The target was a bacterial archease domain-containing protein.

Target sequence: MKSYKILDHTADIGIEVCGKTKKEALANTVEAMFDLIADSENISVVQEKHLTITGADTADMLINLLREALYLFHADAWLCKRCEILELNDEKVAARVFGEPYAAKKHQLKMEIKAVTYHTLKIERVEKGWRARVIFDV

Starting binder: MSLEIVVKEIRQNYLLLRRYKKLARENPAKRAYWERLIAHVEEMHRKLLREFEATPEEAAIVARVIEEEERKLAQ

The two are predicted to dock like this:
């Protein structure tokens, strides 16, 4: 069972992602984005990268984190398997991302995500923890 | 969409244009891939500006931001 639900929208793809904590919701959203790109089952943890992200609020930091992680794929053909949020405060998110370079023999790309958008971007407390909603331009 | 968000999206669009144009120059084997992403960012940017219902004051601010980003892109 995937940790996210695809939302119905016009020309783009939206996801809804939950976590027990705010940190988990952020991490799970990064992981969900990459599962849309390629099956997570086929991504191995071989490398680690460190991201430090600033933003005006949690939603702003979430989109900035997703954008930097997506850029790793666009620029370096790097696929993220797992994300850990090391620090989350009012000013920044420090994260470690784990994964490997794309290899055509190993990874089948499912979806091209061209951009992460602010459209209806949300991260909020809910009864069971935290919920993020993000729309991707595909 | 608020002015604050529109300004952030404009700056993000120009950041992507600078990044992808640099990659296209440096990696000729994948130039077509980067150029497709550039074209997509340019279309997103046009759509953003068409859809933002700016007041005259907001339009002046947006124009200033675009001028700043165009200067960065030209470098």
């Amino acid at each position: 069972m995937k940790s996210y639900k695809i939302l119905d929208h016009t020309a783009d793809i939206g996801i809804e992602v939950c976590g027990k904590t705010k940190k988990e919701a952020l991490a799970n959203t990064v992981e969900a984005m990459f599962d849309l790109i390629a099956d997570s089952e086929n991504i191995s943890v071989v490398q680690e990268k460190h991201l430090t992200i600033t933003g005006a609020d949690t939603a702003d930091m979430l989109i900035n984190l997703l954008r930097e992680a997506l850029y790793l794929f666009h620029a370096d053909a790097w696929l993220c398997k797992r994300c850990e949020i090391l620090e989350l405060n009012d000013e920044k998110v420090a994260a470690r991302v784990f994964g490997e370079p794309y290899a055509a023999k190993k990874h089948q790309l499912k979806m091209e995500i061209k951009a992460v958008t602010y459209h209806t971007l949300k991260i909020e407390r809910v009864e069971k923890g935290w919920r993020a909603r993000v729309i991707f331009d595909v | 969409m608020s002015l604050e968000i529109v300004v952030k999206e404009i700056r993000q669009n120009y950041l992507l244009l600078r990044r992808y144009k640099k990659l296209a120059r440096e990696n000729p084997a994948k130039r077509a891939y980067w150029e497709r992403l550039i074209a997509h960012v340019e279309e997103m940017h046009r759509k953003l500006l068409r859809e933002f219902e700016a007041t005259p004051e907001e339009a002046a601010i947006v124009a200033r931001v675009i001028e700043e980003e165009e200067r960065k892109l030209a470098q």

Every structure and effect on binding described here came from computation, and none from experiment.

Round 1 tested Tyr33Val in the binder's second helix, where the tyrosine only grazed target His74. The mutation made for a worse predicted binder. The variant could not be placed reliably on the target, and so light a contact did not readily explain the loss.

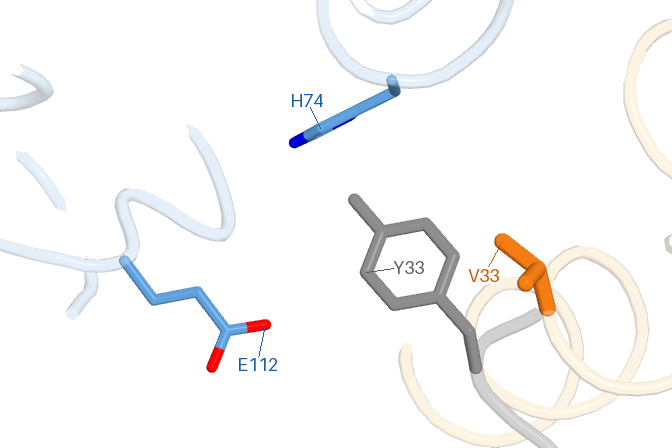
Tyr33Val near target His74 and Glu112, with the old side chain gray, the new one orange and target residues blue. Throughout, dashed lines are the polar contacts of just the one model drawn; a bond that most other predictions lack is treated as absent in the text.

Round 2 combined Tyr20Leu/Arg36Lys. In the first helix, Tyr20 lay against target Tyr71 and hydrogen-bonded to target His74, while Arg36 in the second formed a salt bridge with target Glu112. The variant's predicted affinity sank far below that of the working design. No dependable complex emerged. Leucine gave up a ring and a hydroxyl, and lysine kept the charge, but this round could not separate their effects.

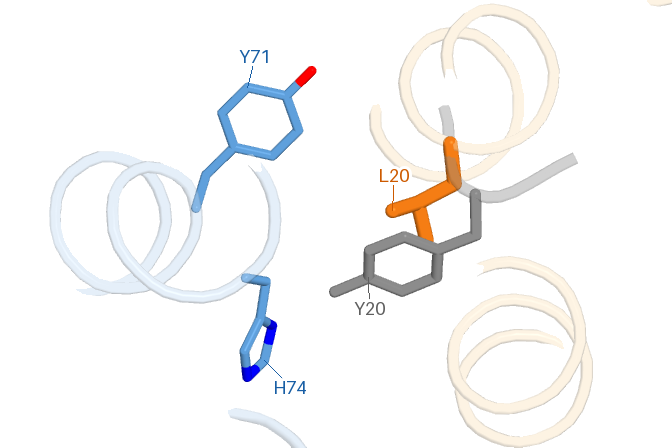
Tyr20Leu beside target Tyr71 and His74.

Round 3 tried Leu23Glu at a first-helix position resting on target Tyr71 and Ala75. The mutation was notable for leaving modelled binding about where it was. The glutamate hydrogen-bonded to Tyr71, perhaps making up for the lost hydrophobic contact, and the working design stayed unchanged.

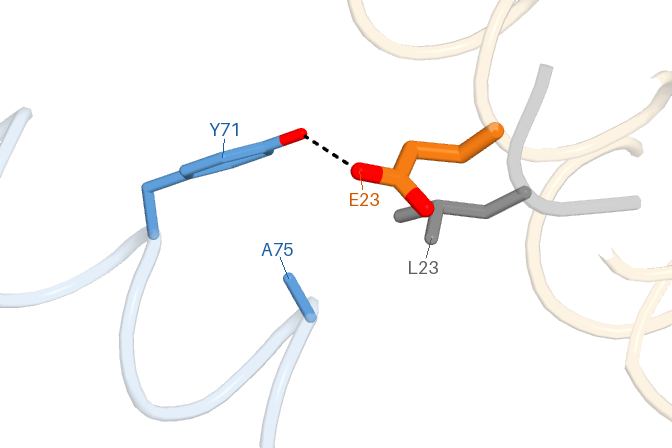
Leu23Glu with target Tyr71 and Ala75.

Round 4 introduced Glu9Tyr in the first helix, where the glutamate formed a salt bridge with target Arg67 and packed against target Tyr118. The result was a much worse predicted binder. Its placement was uncertain, plausibly because a bulky neutral ring could not replace the charge pairing.

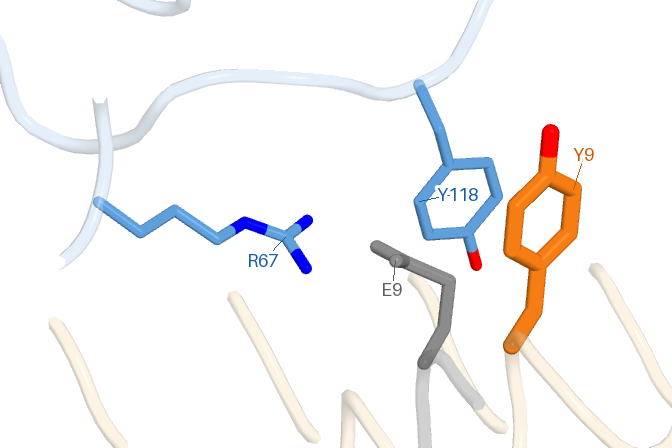
Glu9Tyr with target Arg67 and Tyr118.

Round 5 tested Arg19Ala. This first-helix arginine paired with the charge of target Glu68 and leaned on target Tyr71. Computed affinity fell far below the working design's. The variant had no well-defined binding mode, probably because a methyl group supplied neither the charge nor the reach for those contacts.

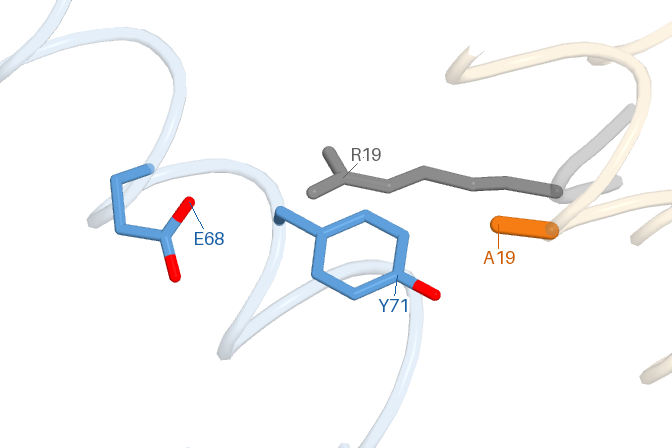
Arg19Ala facing target Glu68 and Tyr71.

Round 6 made Tyr20Lys, replacing the binder ring that contacted target Tyr71 and His74. The mutation deserved attention because it severely impaired predicted binding. No trustworthy complex was obtained. Together with round 2, this suggested that the site favored an aromatic, hydrogen-bonding side chain over a flexible or aliphatic one.

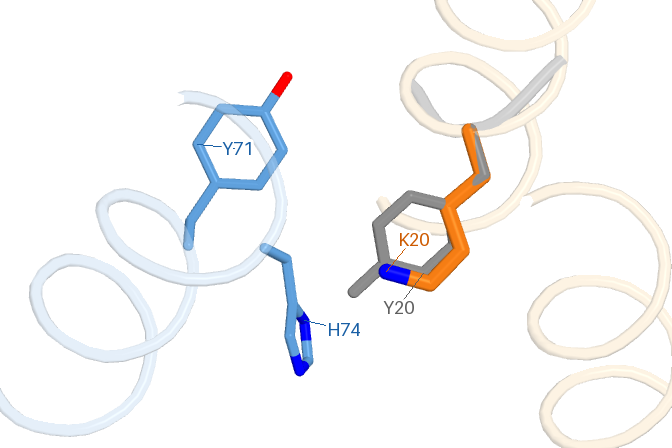
Tyr20Lys, laid onto the earlier design's pose, near target Tyr71 and His74.

Round 7 tried Glu9Leu at the binder position touching target Arg67 and Tyr118. It made for a far poorer binder in the prediction, again without a reliable placement. Since leucine is much closer to glutamate in size than tyrosine is, the missing charge looked a likelier common cause than bulk.

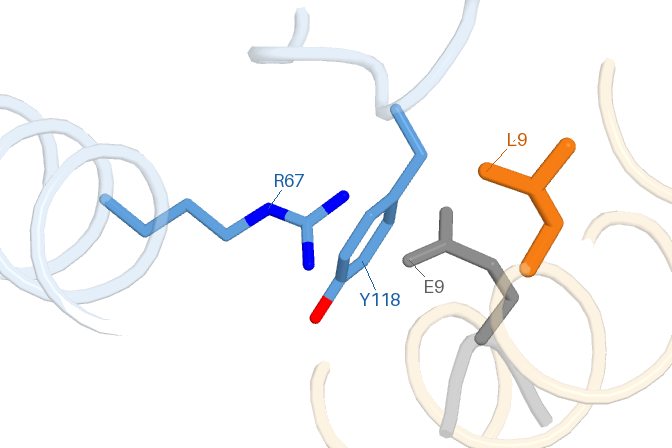
Glu9Leu beside target Arg67 and Tyr118.

Round 8 tested Gln12Tyr, about a turn further along the first helix, where the glutamine lay against target Arg67. The variant's predicted affinity rose above that of the working design. Tyrosine kept the same partner, and its ring may have given the arginine a broader surface, possibly with a cation–π attraction. The mutation was carried forward.

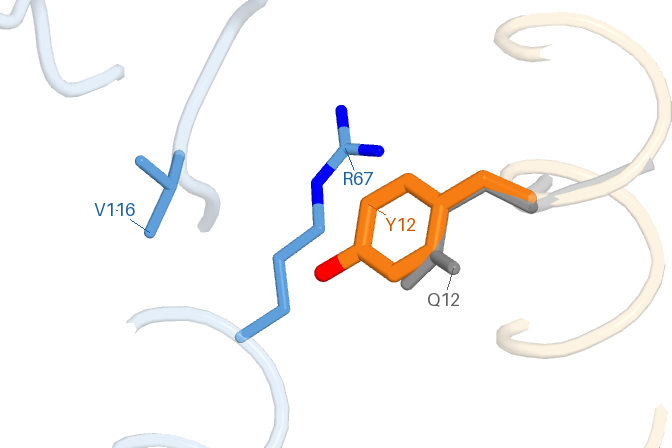
Gln12Tyr near target Arg67 and Val116.

Round 9 paired Arg19Lys/Glu43Pro. Binder Arg19 engaged target Glu68 and Tyr71, and Glu43 in the second helix sat near the like charge of target Asp8. The pair was of interest because it sharply weakened computed binding. The variant could not be positioned with confidence. Proline may have distorted the helix, or lysine may have been a poor substitute for arginine's flat guanidinium group.

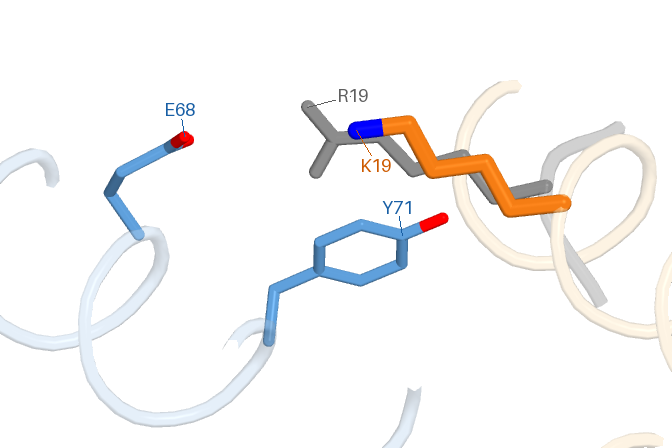
Arg19Lys with target Glu68 and Tyr71.

Round 10 combined Lys8Tyr/Tyr12Trp in the first helix. Lys8 formed a salt bridge with target Asp60, and Tyr12 rested on target Arg67. Together the mutations gave a much worse predicted binder, with no convincing bound structure. Loss of the salt bridge or crowding by two large rings could each have contributed.

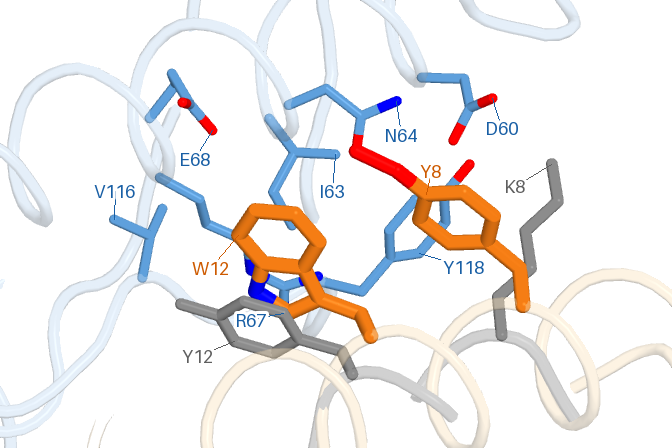
Lys8Tyr/Tyr12Trp among target residues including Asp60, Asn64, Arg67 and Tyr118.

Round 11 tested Ser2Arg in the binder's N-terminal loop, which at this position had no lasting contact with the target. Modelled affinity stayed roughly level with the working design's. The arginine found no steady partner either, which probably explained the indifference, and it was not kept.

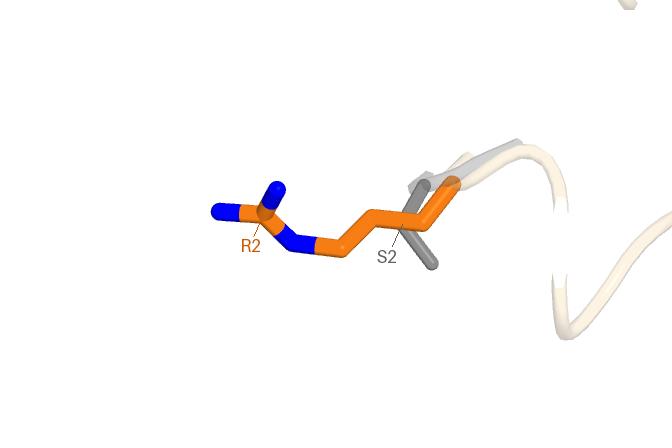
Ser2Arg, with no target residue close enough to be drawn.

Round 12 made His40Asp in the second helix, where the histidine packed against target Lys114 and Asp137. The mutation merited a look because it greatly improved predicted binding, and it joined the working design. Aspartate still touched Lys114 but left Asp137 and lay near the like charge of target Glu112. Elsewhere, binder Tyr33 gained a hydrogen bond to the backbone of target His74, while binder Leu23 came away from target Tyr71 and Ala75. Attraction to the lysine or a slight reseating of the binder may have helped, though the contacts did not fully account for so large a gain.

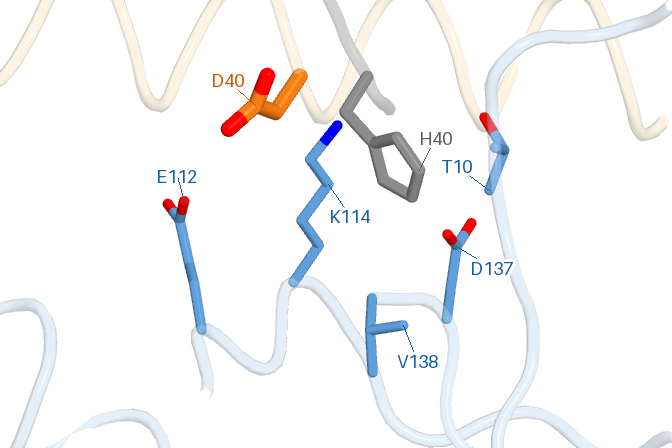
His40Asp surrounded by target Thr10, Glu112, Lys114, Asp137 and Val138.

Round 13 tried Glu9Asp, shortening the binder side chain that met target Arg67 and Tyr118. This produced a worse predicted binder. The salt bridge survived but the Tyr118 contact disappeared, and binder Met44 picked up a contact with target Lys114. The loss was milder than with the neutral replacements, suggesting that charge mattered most and that glutamate's length added useful packing.

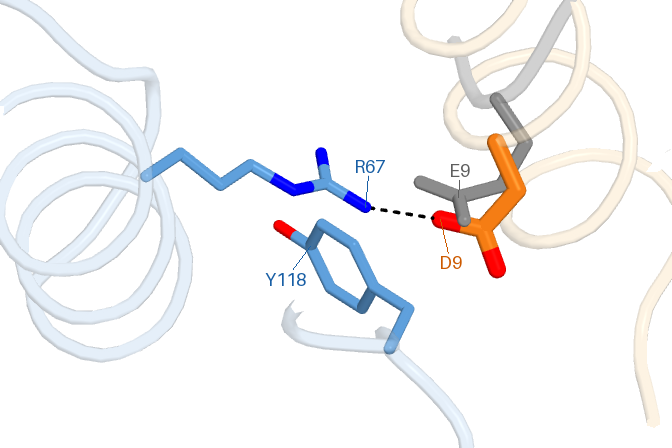
Glu9Asp with target Arg67 and Tyr118.

Round 14 combined Glu9Gln/Met44Trp. Binder Glu9 held target Arg67 and Tyr118, and Met44 in the second helix lay on target Ala115. Computed affinity dropped far beneath the working design's, and no credible complex formed. Removing the charge fitted the earlier losses at position 9, although tryptophan's bulk could also have been responsible.

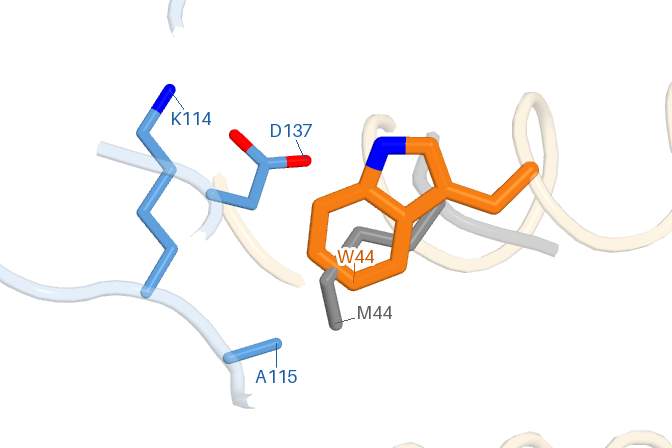
Met44Trp near target Lys114, Ala115 and Asp137.

Round 15 tested Arg36Lys alone, at the binder's salt bridge to target Glu112. The mutation was informative in that it hardly moved predicted binding. Lysine preserved the bridge, so either cation apparently served, and arginine was retained. This pointed to Tyr20Leu as the main liability in round 2, though the working design had changed since then.

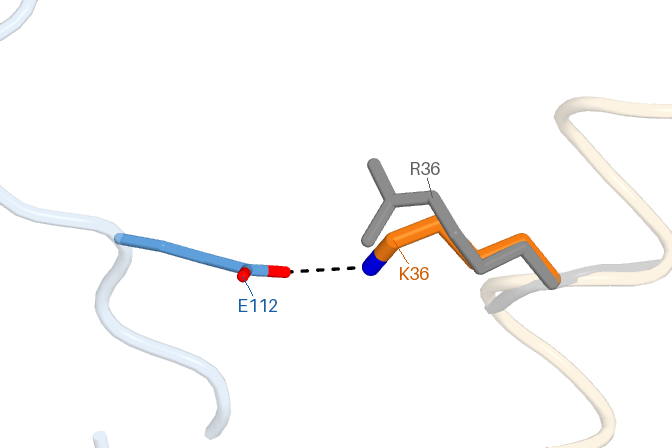
Arg36Lys opposite target Glu112.

Round 16 paired Lys8Tyr/Arg50Tyr. Binder Lys8 was salt-bridged to target Asp60, whereas Arg50 in the second helix had no persistent target partner. The pair made for a weaker binder in the model. Tyr8 hydrogen-bonded to target Asp60 and Asn64 and packed against target Tyr118, while Tyr50 made no steady contact. The neutral contacts may not have repaid the lost salt bridge, but an indirect effect of Arg50Tyr could not be excluded.

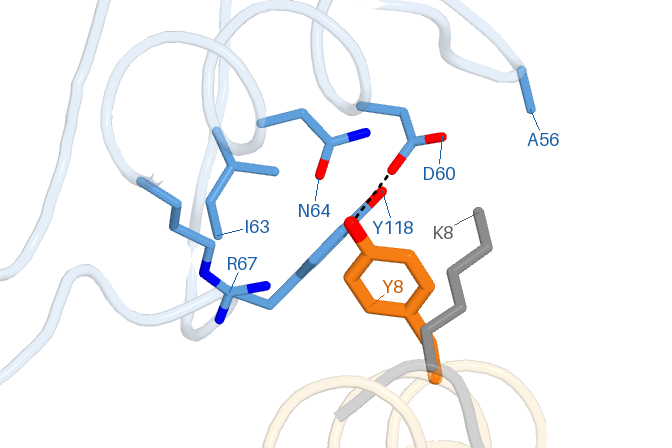
Lys8Tyr among target residues including Asp60, Asn64 and Tyr118.

Round 17 introduced Met44Arg/Arg46Lys in the second helix. Met44 touched target Ala115, and Arg46 had no regular contact with the target. Predicted affinity climbed above that of the working design, and both mutations were kept. Arg44 still lay on Ala115, Lys46 had no steady partner, and binder Asp40 lost its packing against target Lys114. A positive charge near target Asp137 might have helped, but no new salt bridge appeared, and neither mutation was tested alone.

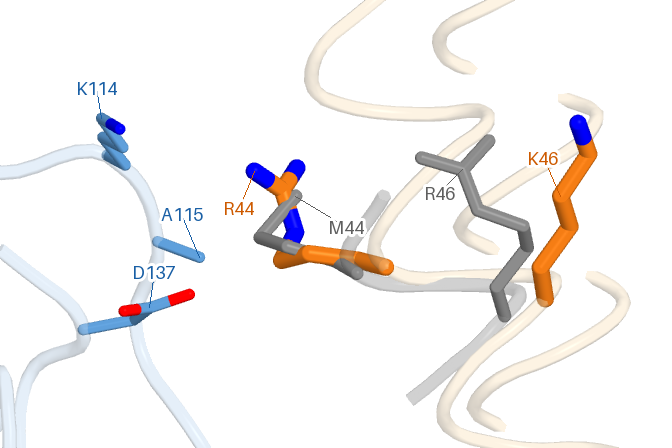
Met44Arg/Arg46Lys with target Lys114, Ala115 and Asp137.

The best design overall carried Gln12Tyr/His40Asp/Met44Arg/Arg46Lys. It had a confidently modelled interface and was predicted to bind far better than the starting binder.

Final binder: MSLEIVVKEIRYNYLLLRRYKKLARENPAKRAYWERLIADVEERHKKLLREFEATPEEAAIVARVIEEEERKLAQ

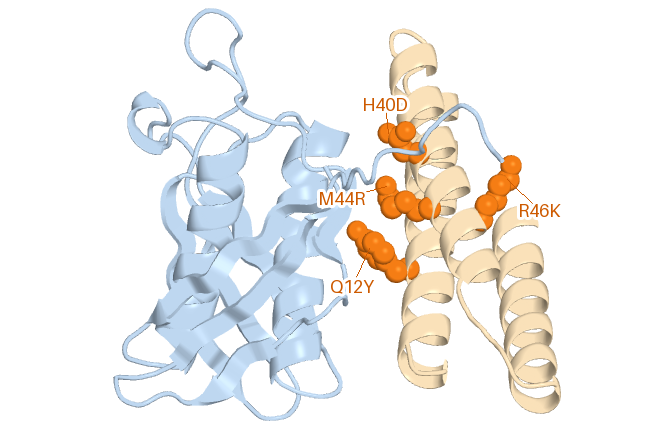
The whole final complex, with the target pale blue, the binder pale orange and side chains that differ from the start as orange spheres.

Against this target, the predictions favored a first helix that matched charges with long side chains: binder Glu9 for target Arg67, Arg19 for target Glu68 and, less certainly, Lys8 for target Asp60. They also favored tyrosines at binder positions 12 and 20, lying on target Arg67 and Tyr71 respectively. Binder Ile5, Lys8 and Glu9 together covered target Tyr118.

On the second helix, the predictions favored tyrosine over valine at position 33 beside target His74, either arginine or lysine at 36 for target Glu112, and aspartate over histidine at 40, despite the nearby like charge. Arg44 on target Ala115 was supported only in company with Lys46, and binder Trp34 on target Ala75 went untested. Binder positions 2 and 23 tolerated the one mutation tried at each.

The changes to avoid, by these predictions, were neutralizing or shortening binder Glu9, trimming Arg19, and removing the ring at 20 or 33. Tyrosine at 8, tryptophan at 12 or 44, lysine at 19 and proline at 43 were suspect, but each appeared only in paired mutations.